Designing a small binder for a Bet v I-like protein

A tyrosine on one of the target's strands marks one end of this site, where an extended stretch of backbone runs beside a partly hydrophobic helical surface. The target is a Bet v I/Major latex protein domain-containing protein from Bacillota. All structures and binding effects here are computed rather than measured, and may be mistaken.

Target: MINSNNTTLLNVKLNSTEKKITNIEHVNCIMSVSYRIKDDKVMLWFQTSCKEGNNVIFEMECEYKCSIEEYDDEKEKIMNLVSNVSPKVEELVALFTSQMLVDA

Starting binder: MEQVERFLGVTTRIRREINDDGVEVYRFRFLDADGNLLDEQEAPVEPGDRAMAFFFVEDPDGDDPTVLATVYWRLPPR

Backbone model:
């Protein structure tokens, strides 16, 4: 139901610890999201952190604006929306981590 | 090993474990600021060791509902 073309990235804030990734297979990422509905839009705020072991590599915050259509169940709508948008945040993480490797 | 994230006054603890049915899952525990358990969910392990859980929390001040969706994943190997 939600078309990815109705989603706009508004801003990104990245705070790097300047640490390099030594073994990418040991990097774990967590993102958390909150939302607010205004008129016919949903604002999504994502907070993401990526760690190698206990070492934080970076933290990232980003905001998306999403157009929504009619819905009967707000929770179901938001769950679907987040499920469709979170892969975009994961793509940003993949991009940034690719530039933080200890490269030979 | 247990992963921990703090967001909007909620602490999320994520642990890979074997459930009562013998199945490997990620267990999400959502805790308040005092360490009290607010909710607990298990999620299937998806490709990339990805797991997602939704916990709808209302603003402590009572104004707007918010969702705490937590996504955990590991980066793919090079």

Each trial changes the template, the best version so far of this 78-residue binder, whose sixth strand pairs with the target strand carrying Cys29, Met31 and Val33.

Q: What happens if we change phenylalanine 54 to lysine, phenylalanine 56 to tyrosine and valine 71 to proline?

A: Predicted binding is greatly reduced, and no reliable pose emerges. Both phenylalanines originally cover the helical surface around target Met79, while Val71 pairs with target Met31. Charge on a greasy patch and proline's missing backbone NH are both plausible causes.

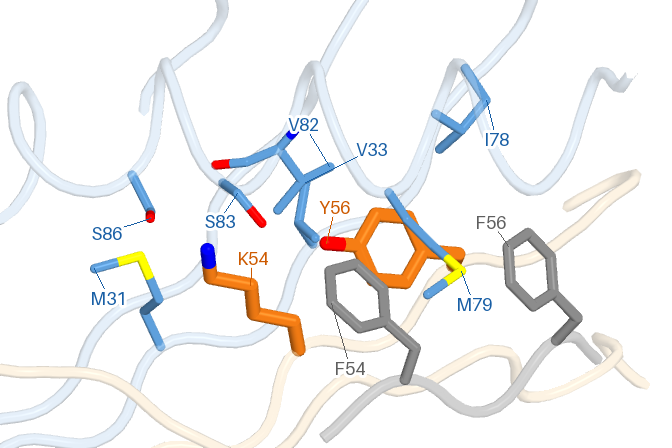
Phenylalanine 54 to lysine and phenylalanine 56 to tyrosine, overlaid on the earlier pose near target Ile78, Met79 and Val82, with old side chains gray, new ones orange and target residues blue. In every panel, a dashed line is a polar contact in that particular model; the discussion ignores those that don't recur across predictions.

Q: What about leucine 68 to isoleucine and proline 76 to aspartate?

A: Predicted binding is essentially unchanged. Either isomer at 68 only grazes target Val33. In the binder's tail, Asp76 settles against target Ile24 while Pro77 leaves target Glu25, perhaps an even trade.

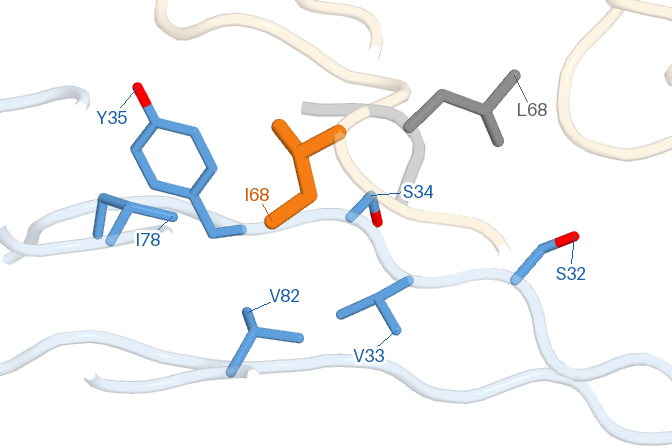
Leucine 68 to isoleucine, near target Val33 and Tyr35.

Q: And valine 67 to arginine with proline 77 to aspartate?

A: The prediction is about level. Position 67 still just brushes target Val33, and Asp77 gives up proline's contact with target Glu25, which therefore seems dispensable.

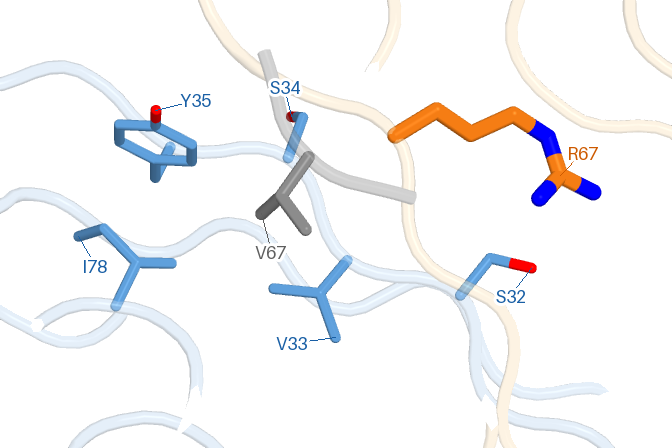
Valine 67 to arginine, near target Val33 and Ser34.

Q: How do valine 67 to phenylalanine and leucine 68 to alanine fare?

A: They come out ahead in the prediction and enter the template. Phe67 remains peripheral, but Ala68 makes a backbone hydrogen bond with target Val33 and rests against target Tyr35. A smaller side chain may let the strands close up, though neither change is tested alone.

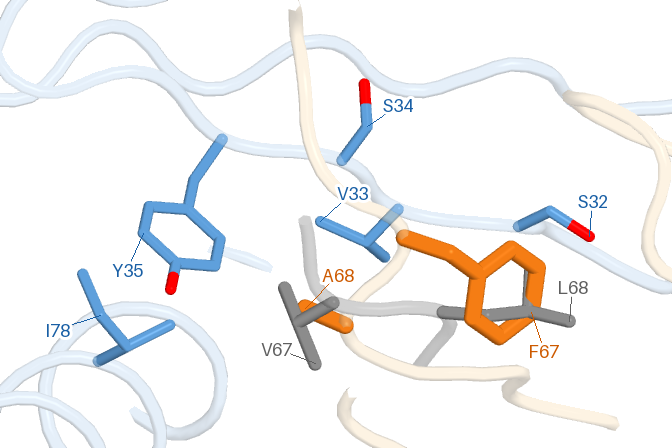
Valine 67 to phenylalanine and leucine 68 to alanine, near target Val33 and Tyr35.

Q: What follows from glutamate 5 to aspartate, arginine 50 to isoleucine and phenylalanine 54 to tyrosine?

A: Predicted binding is sharply reduced. Isoleucine cannot replace arginine's salt bridge to target Glu90 or its hydrogen bond to target Ser86, a likely cost. The shorter Asp5 bonds to the target's Ser32 instead of Gln47 and Ser49, while Tyr54 keeps phenylalanine's partners.

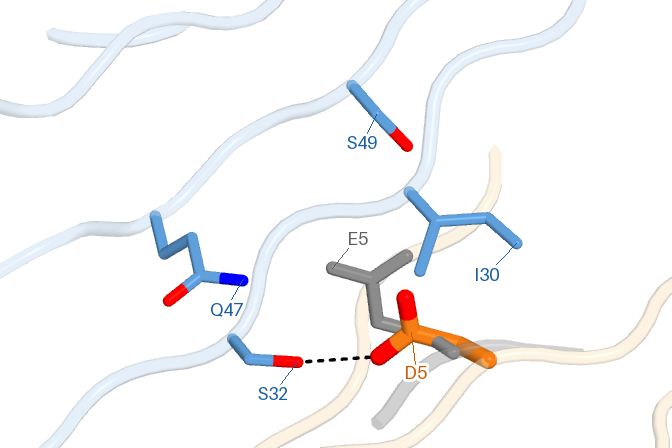
Glutamate 5 to aspartate, near target Ser32, Gln47 and Ser49.

Q: Suppose we change phenylalanine 56 to glutamine, alanine 68 to aspartate and alanine 69 to leucine?

A: The design comes out far behind in the prediction. Polar Gln56 abandons the ring's seat among target Tyr35, Lys75, Ile78 and Met79, and Asp68 loses its backbone bond. Leu69 reaches target Val82 as binder Met52 and Phe54 leave it, suggesting crowding.

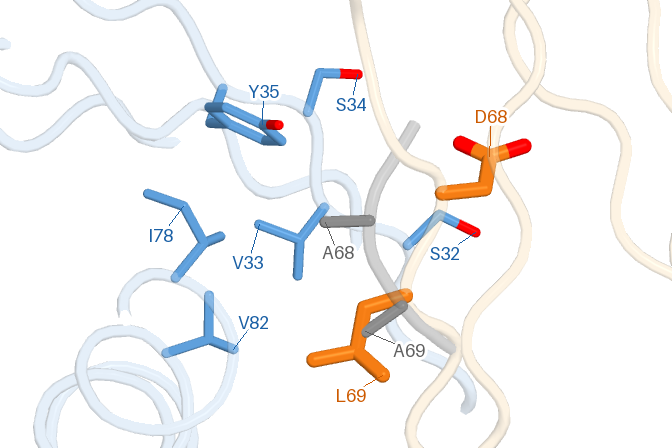
Alanine 68 to aspartate and alanine 69 to leucine, near target Val33 and Val82.

Q: What of methionine 52 to proline and tyrosine 72 to glutamine?

A: Predicted binding is much reduced. Position 52 loses target Val82, and position 72 loses its hydrogen bond and close fit to target Asn28. Proline may also distort the binder's fifth strand.

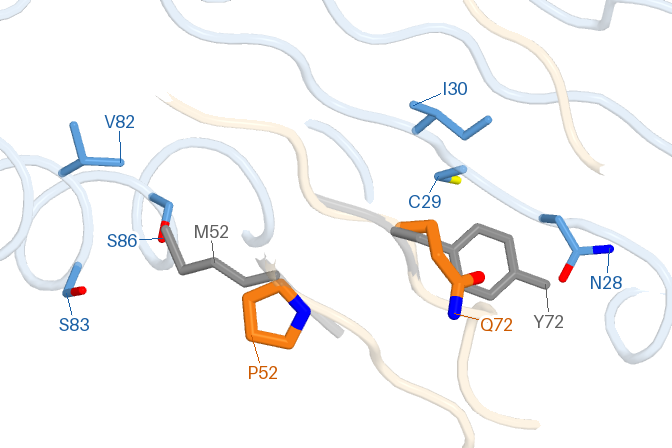
Methionine 52 to proline and tyrosine 72 to glutamine, with target Val82 and Asn28.

Q: Where do arginine 50 to glutamine, phenylalanine 54 to methionine and aspartate 64 to threonine leave us?

A: Behind in the prediction. Neutral Gln50 hydrogen-bonds to target Glu90 but forms no salt bridge, and Met54 trades target Val82 for Ile78. Either could matter; loop position 64 stays off the target.

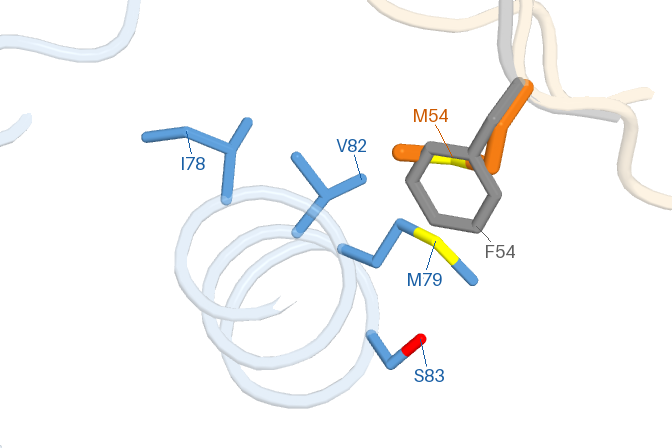
Phenylalanine 54 to methionine, near target Ile78, Met79 and Val82.

Q: How about alanine 69 to valine and valine 71 to leucine?

A: Predicted binding is greatly reduced. Both keep their backbone pairing, and Val69 reaches target Val82. However, binder Arg50 and Thr66 lose hydrogen bonds to target Ser86 and Tyr35, respectively, so the added bulk may push the surfaces apart.

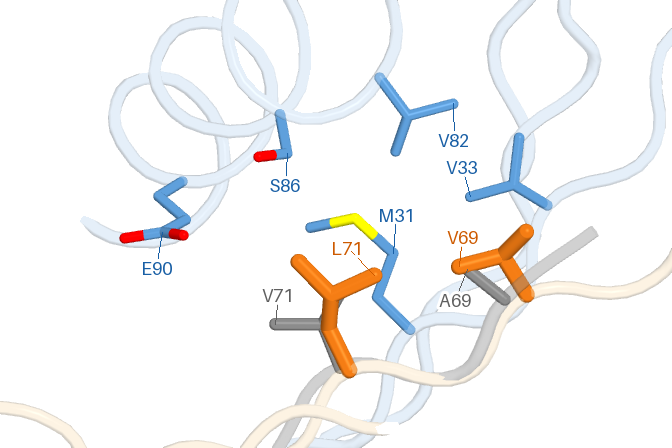
Alanine 69 to valine and valine 71 to leucine, near target Met31, Val33 and Val82.

Q: What comes of alanine 68 to isoleucine, tyrosine 72 to tryptophan and proline 76 to glutamate?

A: This trial lands far behind in the prediction. Ile68 forfeits alanine's hold on target Val33 and Tyr35, plausibly through its size. Trp72 lies against target Asn28 without tyrosine's hydrogen bond, and position 76 remains marginal.

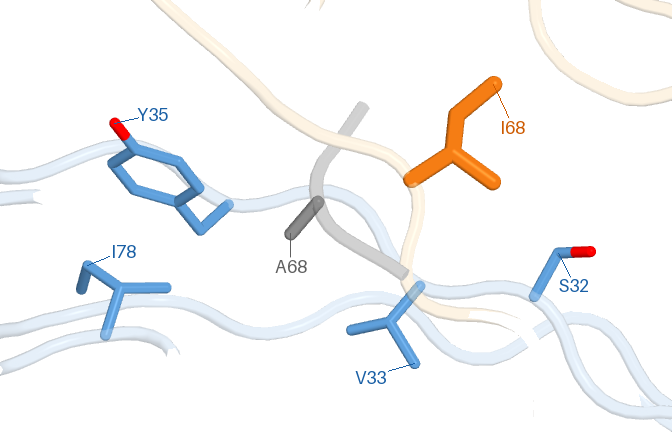
Alanine 68 to isoleucine, near target Val33 and Tyr35.

Q: And arginine 50 to tyrosine, alanine 68 to leucine and leucine 75 to serine?

A: Predicted binding is heavily reduced. The salt bridge at 50 and backbone bond at 68 disappear. Small, polar Ser75 also vacates leucine's niche among target Ile24, Val27, Cys29 and Thr97. All three losses may contribute.

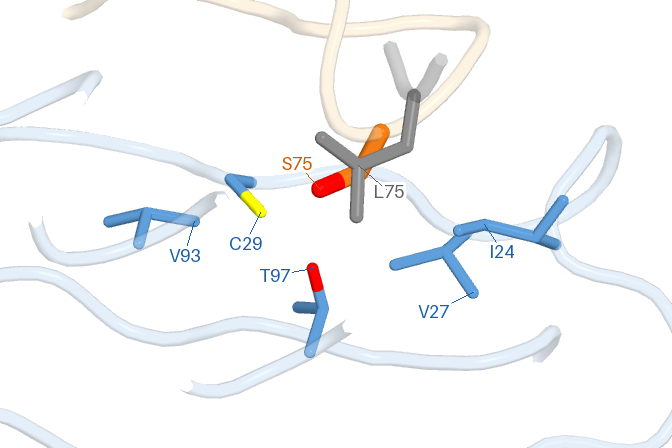
Leucine 75 to serine, near target Ile24, Val27, Cys29 and Thr97.

Q: What if we change phenylalanine 7 to arginine, tryptophan 73 to proline and arginine 74 to glutamine?

A: The variant comes out far behind in the prediction, and its pose shifts. Pro73 loses tryptophan's backbone bond to target Cys29 and its broad contact with target Met31, Glu90 and Val93. Arg7 only skims the target strands that phenylalanine covers, and Gln74 drops a hydrogen bond to target Glu25.

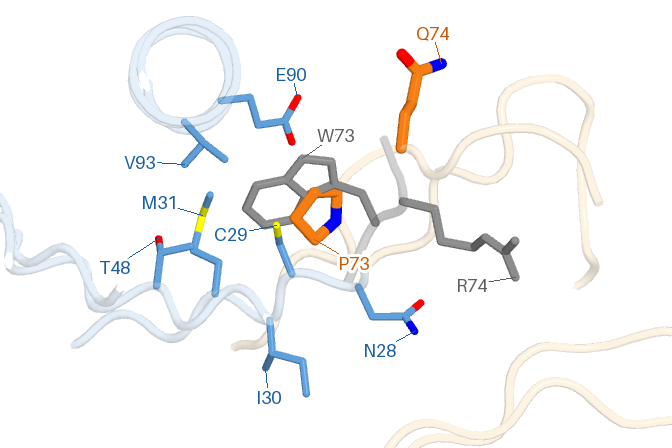
Tryptophan 73 to proline and arginine 74 to glutamine, near target Cys29, Met31 and Val93.

Q: How do aspartate 64 to glutamate, alanine 68 to leucine and alanine 69 to leucine compare?

A: Predicted binding is strongly reduced. Glu64 gains contact with target Arg36, but Leu68 loses the backbone bond to target Val33. Leu69 again takes over target Val82 from binder Met52 and Phe54, consistent with limited room.

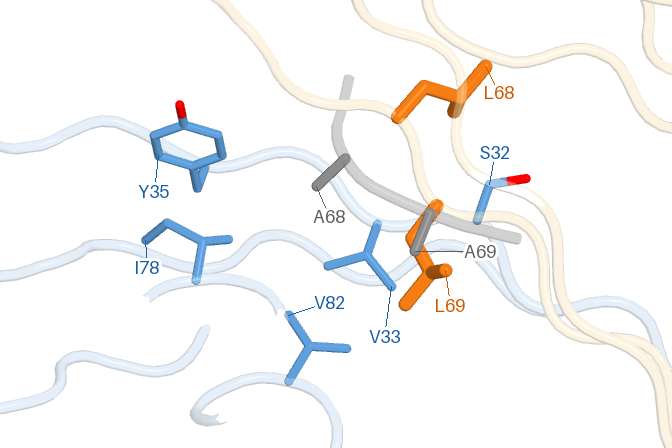
Alanines 68 and 69 to leucine, near target Ser32, Val33 and Val82.

Q: What do proline 76 to leucine and arginine 78 to asparagine do?

A: They leave predicted binding about the same. Leu76 fits more closely against target Ile24, to no evident benefit, and position 78 has no lasting partner either way.

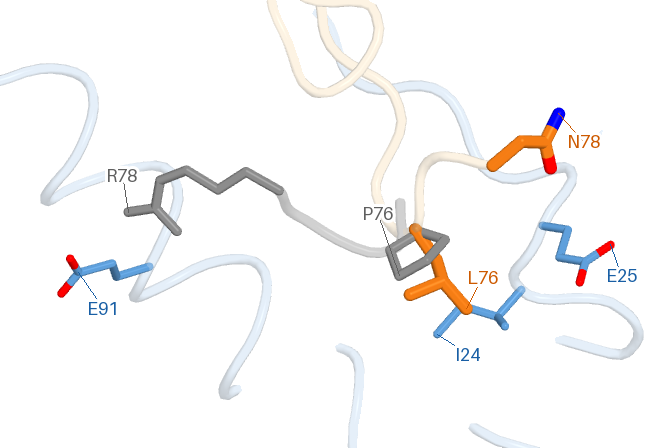
Proline 76 to leucine and arginine 78 to asparagine, near target Ile24 and Glu25.

Q: What about glutamine 3 to phenylalanine, asparagine 36 to arginine and valine 71 to isoleucine?

A: Predicted binding is improved, and all three join the template. Phe3 rests on target Asn28, which glutamine only grazes, while binder Arg36 stays outside the interface. Ile71 keeps valine's contacts with target Met31 and, unlike leucine, its strand-favoring beta branch. Some contacts vanish, including binder Met52 with target Val82, so contacts alone do not fully explain the gain.

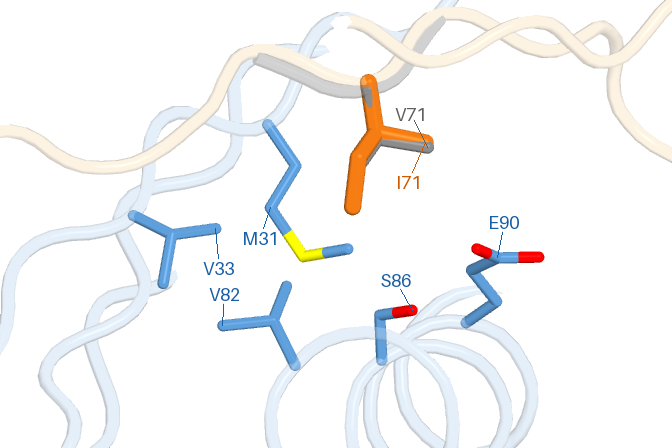
Valine 71 to isoleucine, near target Met31 and Val33.

Q: And valine 10 to isoleucine, threonine 66 to lysine and tyrosine 72 to isoleucine?

A: These come out ahead in the prediction and are kept. Lys66 preserves threonine's pairing with target Tyr35 and adds a salt bridge to target Glu74. Ile72 exchanges target Asn28 for hydrophobic Ile30, which binder Phe3 now also reaches. Both gains may help; position 10 makes no sustained contact.

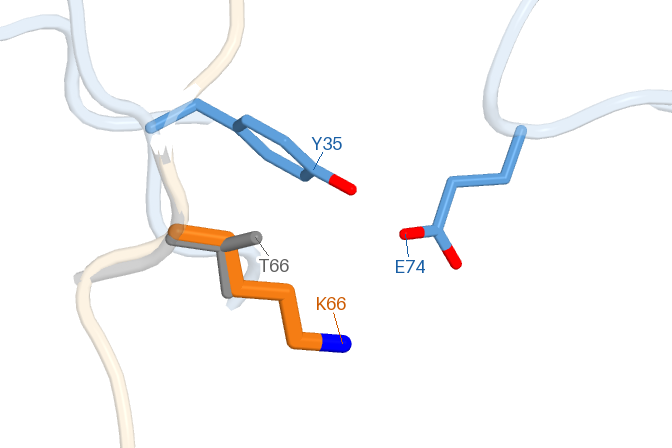
Threonine 66 to lysine, with target Tyr35 and Glu74.

This template is the best overall, far ahead of the starting binder in the prediction.

Final binder: MEFVERFLGITTRIRREINDDGVEVYRFRFLDADGRLLDEQEAPVEPGDRAMAFFFVEDPDGDDPKFAATIIWRLPPR

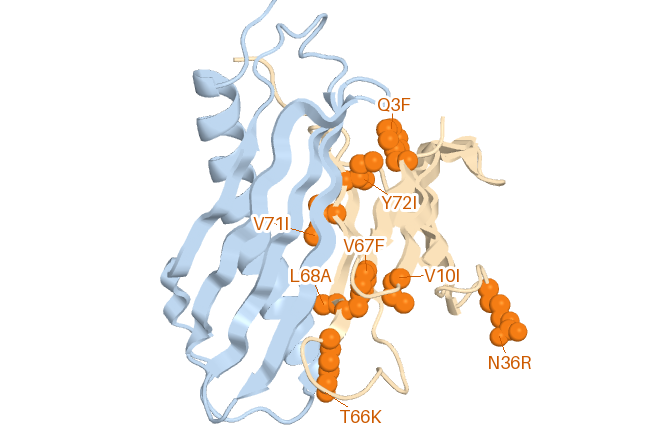
The final complex, with the target pale blue, the binder pale orange and side chains that differ from the start as orange spheres.

What does this target want? The predictions favor a strand that pairs along the target from Val27 to Tyr35, using binder positions 66, 68, 69, 71, 73 and 75. They favor small alanines at 68 and 69, a beta-branched residue at 71, a broad aromatic at 73 and a hydrophobic leucine at 75.

Around that strand, the favored design places Phe54 and Phe56 on the target's helical surface, and Phe3, Phe7 and Ile72 on its strands. Positive side chains at binder positions 50 and 66 meet target Glu90 and Glu74, while the tail beyond 75 appears tolerant. Since the changes come in groups, each preference is an inference, but the predictions argue against proline in the interface strands, bulk at 68 or 69, losing the charge at 50, and polar replacements for the hydrophobic anchors.